How do you hold on to a surface where greasy side chains sit among arginines? That is the problem posed by this site on a DUF934 domain-containing protein from Acidocella. Arginine has a charged tip on a hydrocarbon stem, so a binder can meet it with either polar or nonpolar chemistry.

The target sequence: MAIINAQGQEVADSWSAAAPGAAPAPYTIIPLAELPPAGSPLPAPLGVQIPPGAALETIAPRLGSFALIAIEFPKFRDGRGFTLARNLRLKYGFKGEIRAVGHVIPDQFAALLRCGFSTLSTSPEHPAAQWRLASSTPENPAHPGQLLSRLMSRGLAA

The starting design, a 64-residue minibinder: QYKLTLDNGIEVEIDASKNGFYFVFVKDNVYMIYFDYKKKKATVYKNDGSEIIYKLKDNEFIKI

This is the structural model for those sequences.
């Protein structure tokens, strides 16, 4: 498992998943359901992992406590995480790292970036080299129509 | 290529020669579409976890 940045490059990972029931510690990612109650002191930097069904309005008052939000992708065909990231950036102004964890594939890379993901964790089926290849497409089409056209013409299926 | 027309009227051009993902950005929402080449099936994955399924039949997508 590797962490891939927005340029498709493998980077060192300073974060670790919190053990079940463990007290929060700097550079740990805690499942949302295990987060201490509001008002409890929290270490910094802290990460939270949210499921694809998370209600962002209930998390919003505490967004300032997190340097990283990991969004779960339970399967390739669960697209809810894309809307979560887009809302975190556009509606709630979250500036920290947004990380895709679980079942994401390189075909989705451009959409992940457009939604505001900073990083992703790889799976054995899609190692870092595939993500670097996906990122080497010429820098941008300026809008979604060009992305769809490129996917069709270059065989970079998504 | 074949046009898939979504419930909101947005058209997406689907390359029916291979599997593929397509993403439609509408305000704060992102709609993911997966085309299964083997089954000639496009699935639109909605934010509530529900799905809308279309079959490609006679050069057009038909909701099923």
């Amino acid at each position: 498992m590797a962490i891939i940045n927005a340029q498709g490059q493998e980077v060192a990972d300073s974060w670790s998943a919190a053990a079940p029931g463990a007290a929060p510690a700097p550079y740990t990612i805690i499942p949302l359901a295990e987060l201490p109650p509001a008002g409890s002191p929290l270490p910094a930097p802290l990460g939270v992992q949210i499921p694809p069904g998370a209600a962002l309005e209930t998390i919003a008052p505490r967004l300032g406590s997190f340097a990283l939000i990991a969004i779960e992708f339970p399967k390739f065909r669960d697209g809810r995480g894309f809307t979560l990231a887009r809302n975190l950036r556009l509606k709630y102004g979250f500036k920290g790292e947004i990380r895709a964890v679980g079942h994401v594939i390189p075909d989705q890379f451009a959409a992940l970036l457009r939604c505001g993901f900073s990083t992703l964790s790889t799976s054995p089926e899609h190692p870092a080299a595939q993500w670097r290849l996906a990122s080497s497409t010429p820098e941008n089409p300026a809008h979604p129509g060009q992305l769809l056209s490129r996917l069709m013409s270059r065989g970079l299926a998504a | 290529q074949y046009k898939l027309t979504l419930d909101n009227g947005i058209e997406v051009e689907i390359d029916a020669s291979k599997n593929g993902f397509y993403f439609v950005f509408v305000k704060d929402n992102v709609y993911m579409i997966y085309f299964d080449y083997k089954k000639k099936k496009a699935t639109v994955y909605k934010n509530d976890g529900s799905e809308i399924i279309y079959k490609l039949k006679d050069n057009e997508f038909i909701k099923i």

All structures and changes in binding here are predicted, not measured.

The starting binder lays its strands against the target's helices and loops. Strand 3 presents F21, F23 and F25, strand 4 presents V30, M32 and Y34, and Y45 and N47 lie further along the chain. Each trial alters the best design so far, the incumbent, and is compared with it.

Q: Does F to T at position 25 reduce predicted binding?

A: No, binding is predicted to hold, and the incumbent stays. On strand 3, F25 rests against the target's R86, R114 and C115, while the smaller threonine reaches only R86. The binder shifts, losing the backbone hydrogen bond between its K27 and target R86. Its D28 gains a salt bridge to target K91 and its N47 meets target R80, which may offset the losses.

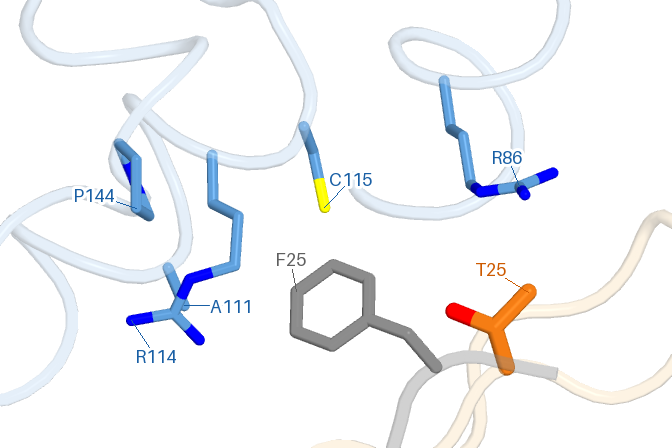
F to T at position 25 near target R86, R114 and C115, with the old side chain gray, the new one orange and target residues blue. These views use one predicted model apiece and draw its polar contacts as dashes; the text follows the consensus of the predictions, so the two can differ.

Q: With F to L at position 21 and F to W at position 25, is the binder predicted to be stronger or weaker?

A: Much weaker. At position 21, also on strand 3, leucine keeps the target's Q108 but lets go of I105 and D107. The tryptophan adds target A111, yet the pose moves and binder V30 loses target C115. Either the smaller residue or the larger one could be responsible.

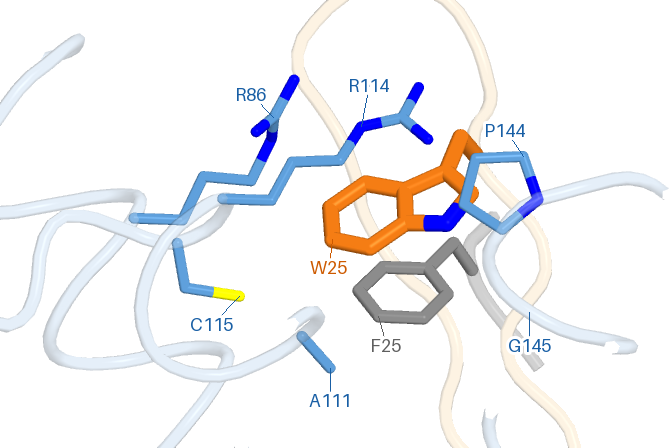
F to W at position 25, with target R86, A111, R114 and C115.

Q: Do Y to Q at position 22 and V to A at position 30 tend to improve or spoil predicted binding?

A: They spoil it badly, leaving no reliable pose. Y22, on strand 3, has no lasting target contact in the incumbent. V30, on strand 4, nestles against the target's F82, R86 and C115 and makes a backbone hydrogen bond with T83. Alanine would underfill that space, though losing the tyrosine could also matter.

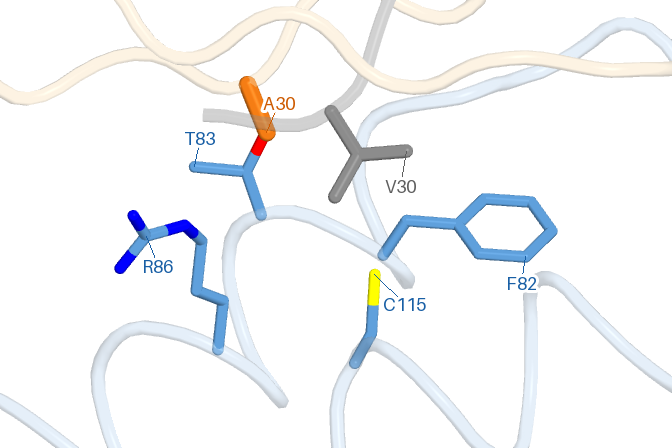
V to A at position 30, with target F82, T83, R86 and C115.

Q: Should N to Q at position 47 bind worse than the incumbent?

A: Yes, it is predicted to be worse. Both amides at this loop position touch the target's T83 and hydrogen bond to it, so the contacts don't explain the loss. Glutamine's longer, more flexible chain may cost more to hold still.

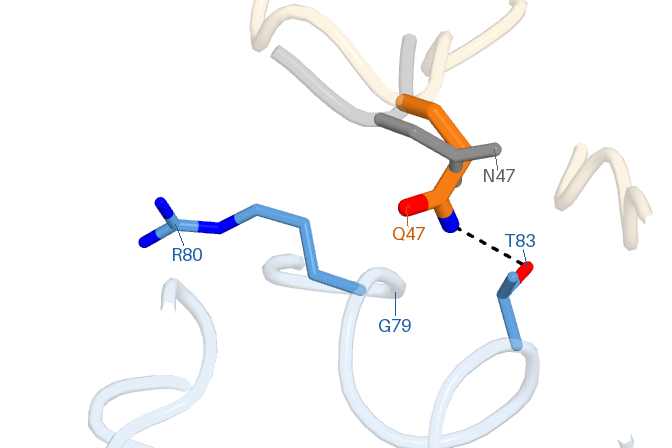
N to Q at position 47, with target G79, R80 and T83.

Q: Do D to G at position 15 and G to T at position 20 compromise binding?

A: No, predicted binding is intact, and the incumbent stays. Position 15 is in a loop and position 20 on strand 3. The pose moves, but neither holds a steady target contact before or after, which may be why the pair is tolerated.

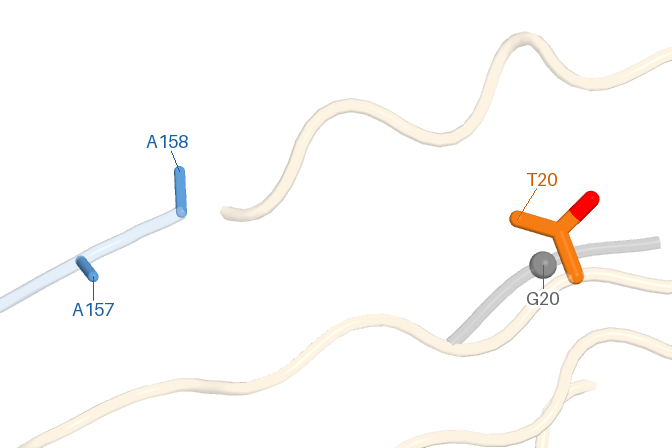
G to T at position 20, with target A157 and A158.

Q: How do F to P at position 25 and Y to L at position 45 alter the interaction?

A: The predicted interaction is greatly diminished, and no convincing pose emerges. The changes remove one ring from the target's R86, R114 and C115, and another, on strand 5, from target R77. Since threonine is tolerated at position 25, proline's tendency to disrupt a strand is a plausible cause, but the leucine cannot be cleared.

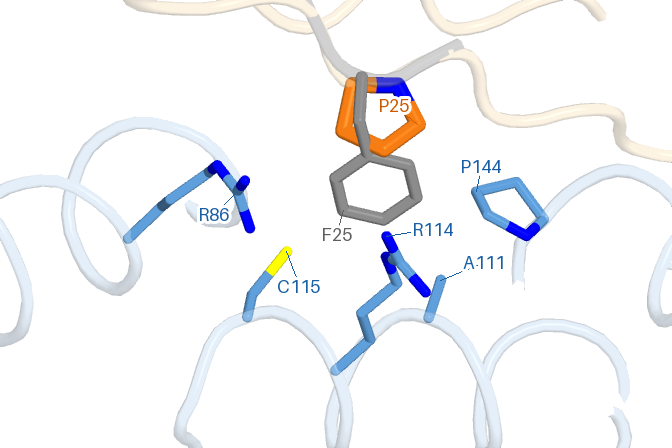
F to P at position 25, laid onto the incumbent's pose, with target R86, R114 and C115.

Q: Do K to W at position 18 and V to W at position 30 reduce predicted binding?

A: Yes, sharply. In its loop, W18 merely brushes the target's S149 and S153. W30 hydrogen bonds to target T83 but trades valine's seat against F82, R86 and C115 for G79. As the binder moves, its M32 loses target G79 and its N47 loses T83. Tryptophan looks too bulky for position 30, although the changes are not tested apart.

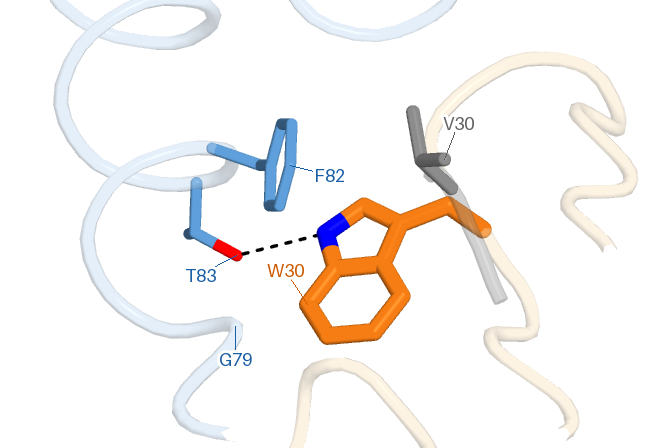
V to W at position 30, with the old binder laid onto the new pose, near target G79, F82 and T83.

Q: Is the variant with K to R at position 18 and N to S at position 19 a stronger or weaker binder?

A: Neither; it is predicted to be about on par, so the incumbent stands. Neither original loop residue engages the target steadily. In the shifted pose, arginine keeps the positive charge and just grazes the target's P141 and Q146, while serine finds no lasting partner.

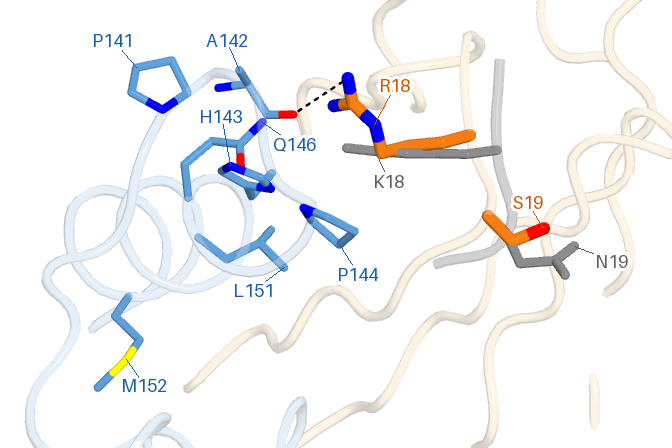
K to R at position 18 and N to S at position 19, near target P141, H143 and Q146.

Q: Does M to H at position 32 tend to improve or spoil predicted binding?

A: It spoils it by a wide margin. On strand 4, methionine lies against the target's R77 and G79. Histidine keeps both, hydrogen bonds to their backbone and reaches target F82 as the pose shifts. More contacts need not mean a better fit: a rigid polar ring may pay more to shed water than a pliable, nonpolar methionine.

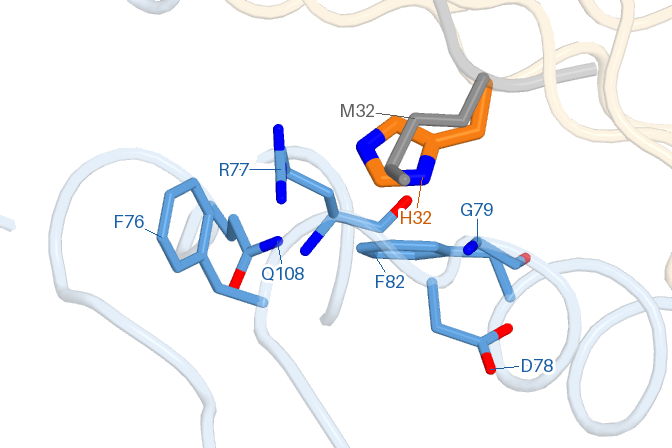
M to H at position 32, with target R77, G79 and F82.

Q: Should K to N at position 27 together with Y to L at position 34 bind worse than the incumbent?

A: No, it is expected to bind better, and it becomes the incumbent. The pose shifts, but loop position 27 keeps its backbone hydrogen bond with target R86, and position 34 on strand 4 still leans on target R77. Removing a positive charge near arginine could help, as could fitting leucine against an arginine stem. Neither change can take the credit alone.

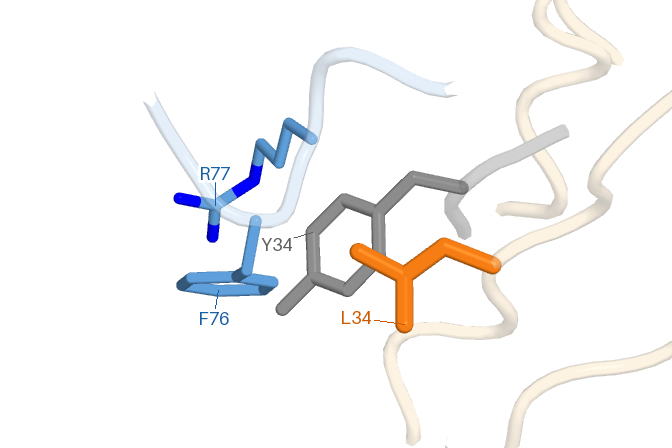
Y to L at position 34, with target F76 and R77.

Q: Does N to S at position 29 compromise binding?

A: No, predicted binding is intact but no better, so the change is not kept. This strand 4 asparagine only skims the target's T83, and serine skims T83 and R86. Binder V30 loses its packing against T83 as the pose adjusts. One small polar residue seems as good as the other here.

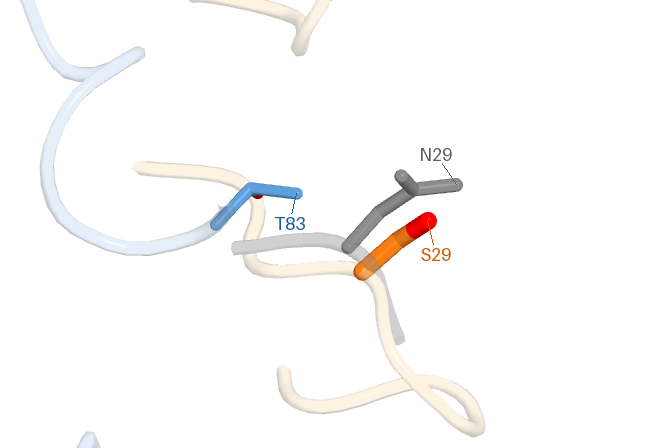
N to S at position 29, beside target T83.

Q: How does N to H at position 47 alter the interaction?

A: The predicted interaction is enhanced, and H47 joins the incumbent. By now N47 rests on the target's T83 without its earlier hydrogen bond, and histidine touches the same residue. The contacts leave the gain unexplained, though a flat, compact ring may cover threonine better than either amide tried here.

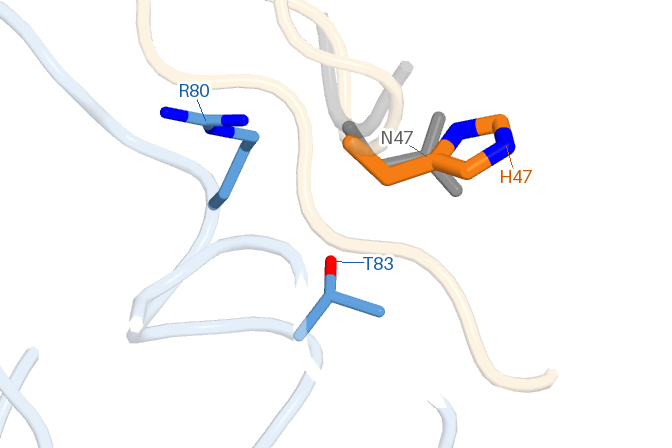
N to H at position 47, with target R80 and T83.

Q: Does V to N at position 30 reduce predicted binding?

A: Yes, greatly. Asparagine leaves the target's F82, R86 and C115, hydrogen bonding to T83 and the backbone of G79. The binder resettles: its F23, F25 and Y45 find new partners, but F21 loses target F76 and I105, and F25 loses target R114. Asparagine is close to valine in size, so this lone change suggests that the spot needs a nonpolar side chain.

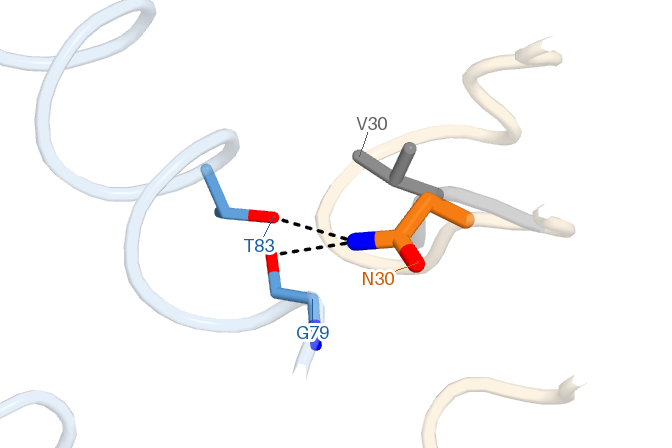
V to N at position 30, with the old binder laid onto the new pose, near target G79 and T83.

Q: Is the variant with K to S at position 18 predicted to be a stronger or weaker binder?

A: Stronger, and it becomes the incumbent. Neither loop residue has a steady target contact, so the reason is unclear. The pose does shift, and a short, neutral side chain may let this end of the binder settle more comfortably than a long, charged one.

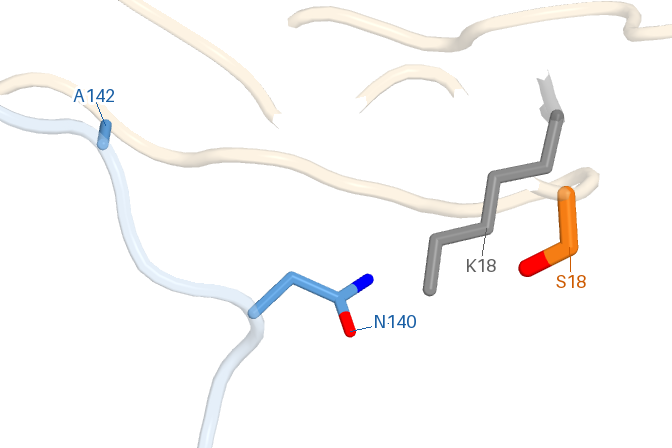
K to S at position 18, with target N140 and A142.

Q: Do F to Y at position 21 and F to W at position 25 tend to improve or spoil predicted binding?

A: They spoil it severely. In this incumbent, F21 sits against the target's F76, I105, D107 and Q108, with a backbone hydrogen bond to N140. Tyrosine loses Q108 and that bond, while W25 loses target C115. The pose moves, and binder M32 comes off target G79 and F82. Both trials with W25 fare badly, but both also replace F21, so the blame remains unassigned.

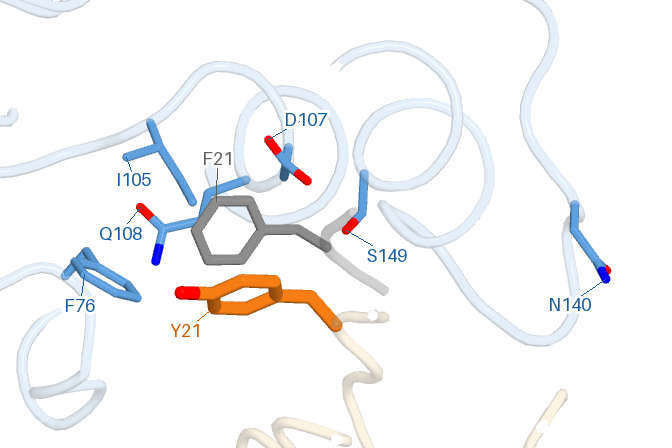
F to Y at position 21, with target F76, I105, D107, Q108 and N140.

Q: Should L to V at position 34 bind worse than the incumbent?

A: Yes, the prediction is worse. Leucine reaches the target's R77, as tyrosine did, whereas valine makes no lasting contact. Binder M32 also loses target G79. Valine generally suits a strand, but here it seems too short.

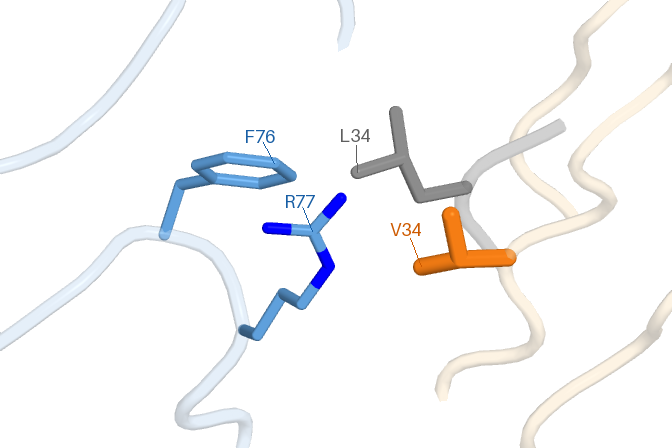
L to V at position 34, with target F76 and R77.

Q: Does V to E at position 30 compromise binding?

A: Yes, predicted binding is badly compromised, with no dependable pose. Target R86 might look like a partner for glutamate, but valine also sits against target F82 and C115. Burying a charge there is probably too costly, in keeping with the asparagine result.

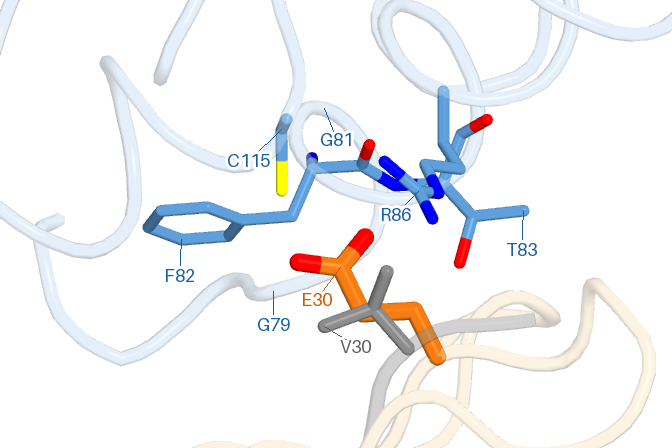
V to E at position 30, laid onto the incumbent's pose, with target F82, T83, R86 and C115.

Q: How do H to Q at position 47 and D to Y at position 48 alter the interaction?

A: The predicted interaction is much diminished, and the binder finds no credible pose. This loop gives up the histidine on target T83 and an aspartate at the fringe of target R80. Glutamine has already fared poorly at position 47, and swapping a negative charge for a bulky ring may add to the damage.

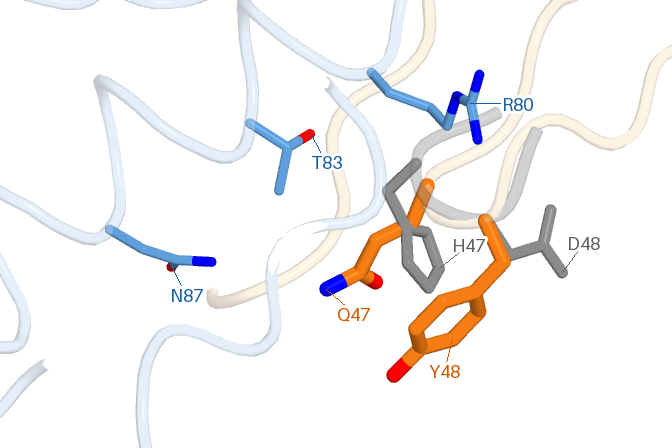
H to Q at position 47 and D to Y at position 48, laid onto the incumbent's pose, with target R80, T83 and N87.

Q: Does G to E at position 49 reduce predicted binding?

A: Yes, by a lot. The glycine, on strand 6, hardly meets the target's R80, while glutamate lies against it and forms a salt bridge. However, binder M32 loses target G79. An exposed salt bridge often earns little, and glycine may allow a backbone shape that glutamate resists.

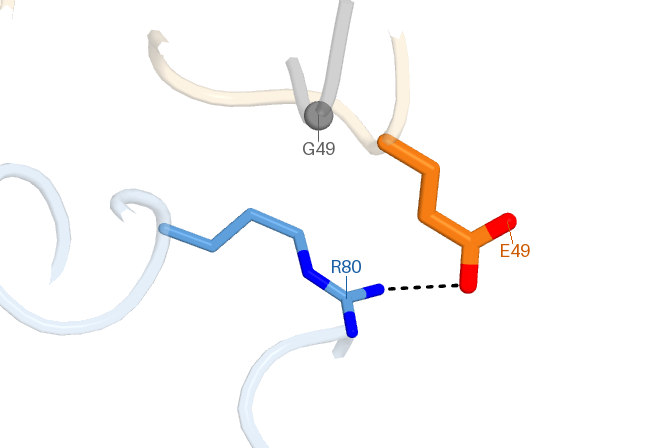
G to E at position 49, beside target R80.

The best design overall carries K to S at position 18, K to N at position 27, Y to L at position 34 and N to H at position 47. It is predicted to bind far better than the start, with a confidently modelled interface.

Its sequence: QYKLTLDNGIEVEIDASSNGFYFVFVNDNVYMILFDYKKKKATVYKHDGSEIIYKLKDNEFIKI

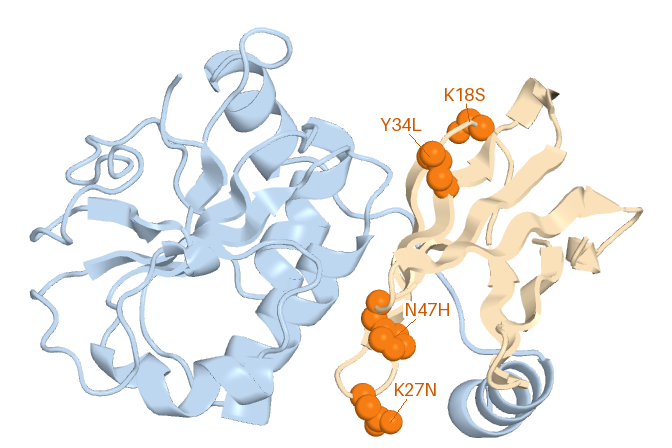
The final complex, with the target pale blue, the binder pale orange and side chains that differ from the start as orange spheres.

So what does this target want? The predictions favor a nonpolar center on the binder's strands. V30 fits against the target's F82, R86 and C115, and every variant replacing it does far worse. M32 covers target R77, G79 and F82, while position 34 seems to need leucine's reach to join Y45 on R77. F21 rests on target F76, I105, D107 and Q108, and F23 on F82 and A111, though neither is changed alone. F25 covers target R86, R114 and C115 but can give way to threonine.

At the edges, the predictions favor histidine at position 47 against target T83, serine at position 18, glycine at position 49, and asparagine at position 27 as tested alongside L34. The final model also pairs the backbones of binder E11 and E13 with target G145 and H143, and sets binder I14 on target A142 and Y22 on N140 and P141, contacts that no trial isolates.

The predictions argue against polar or charged replacements at position 30, histidine at 32, a shorter side chain at 34 and glutamine at 47. On this arginine-rich surface, they favor preserving nonpolar packing over adding a hydrogen bond or salt bridge that disturbs it.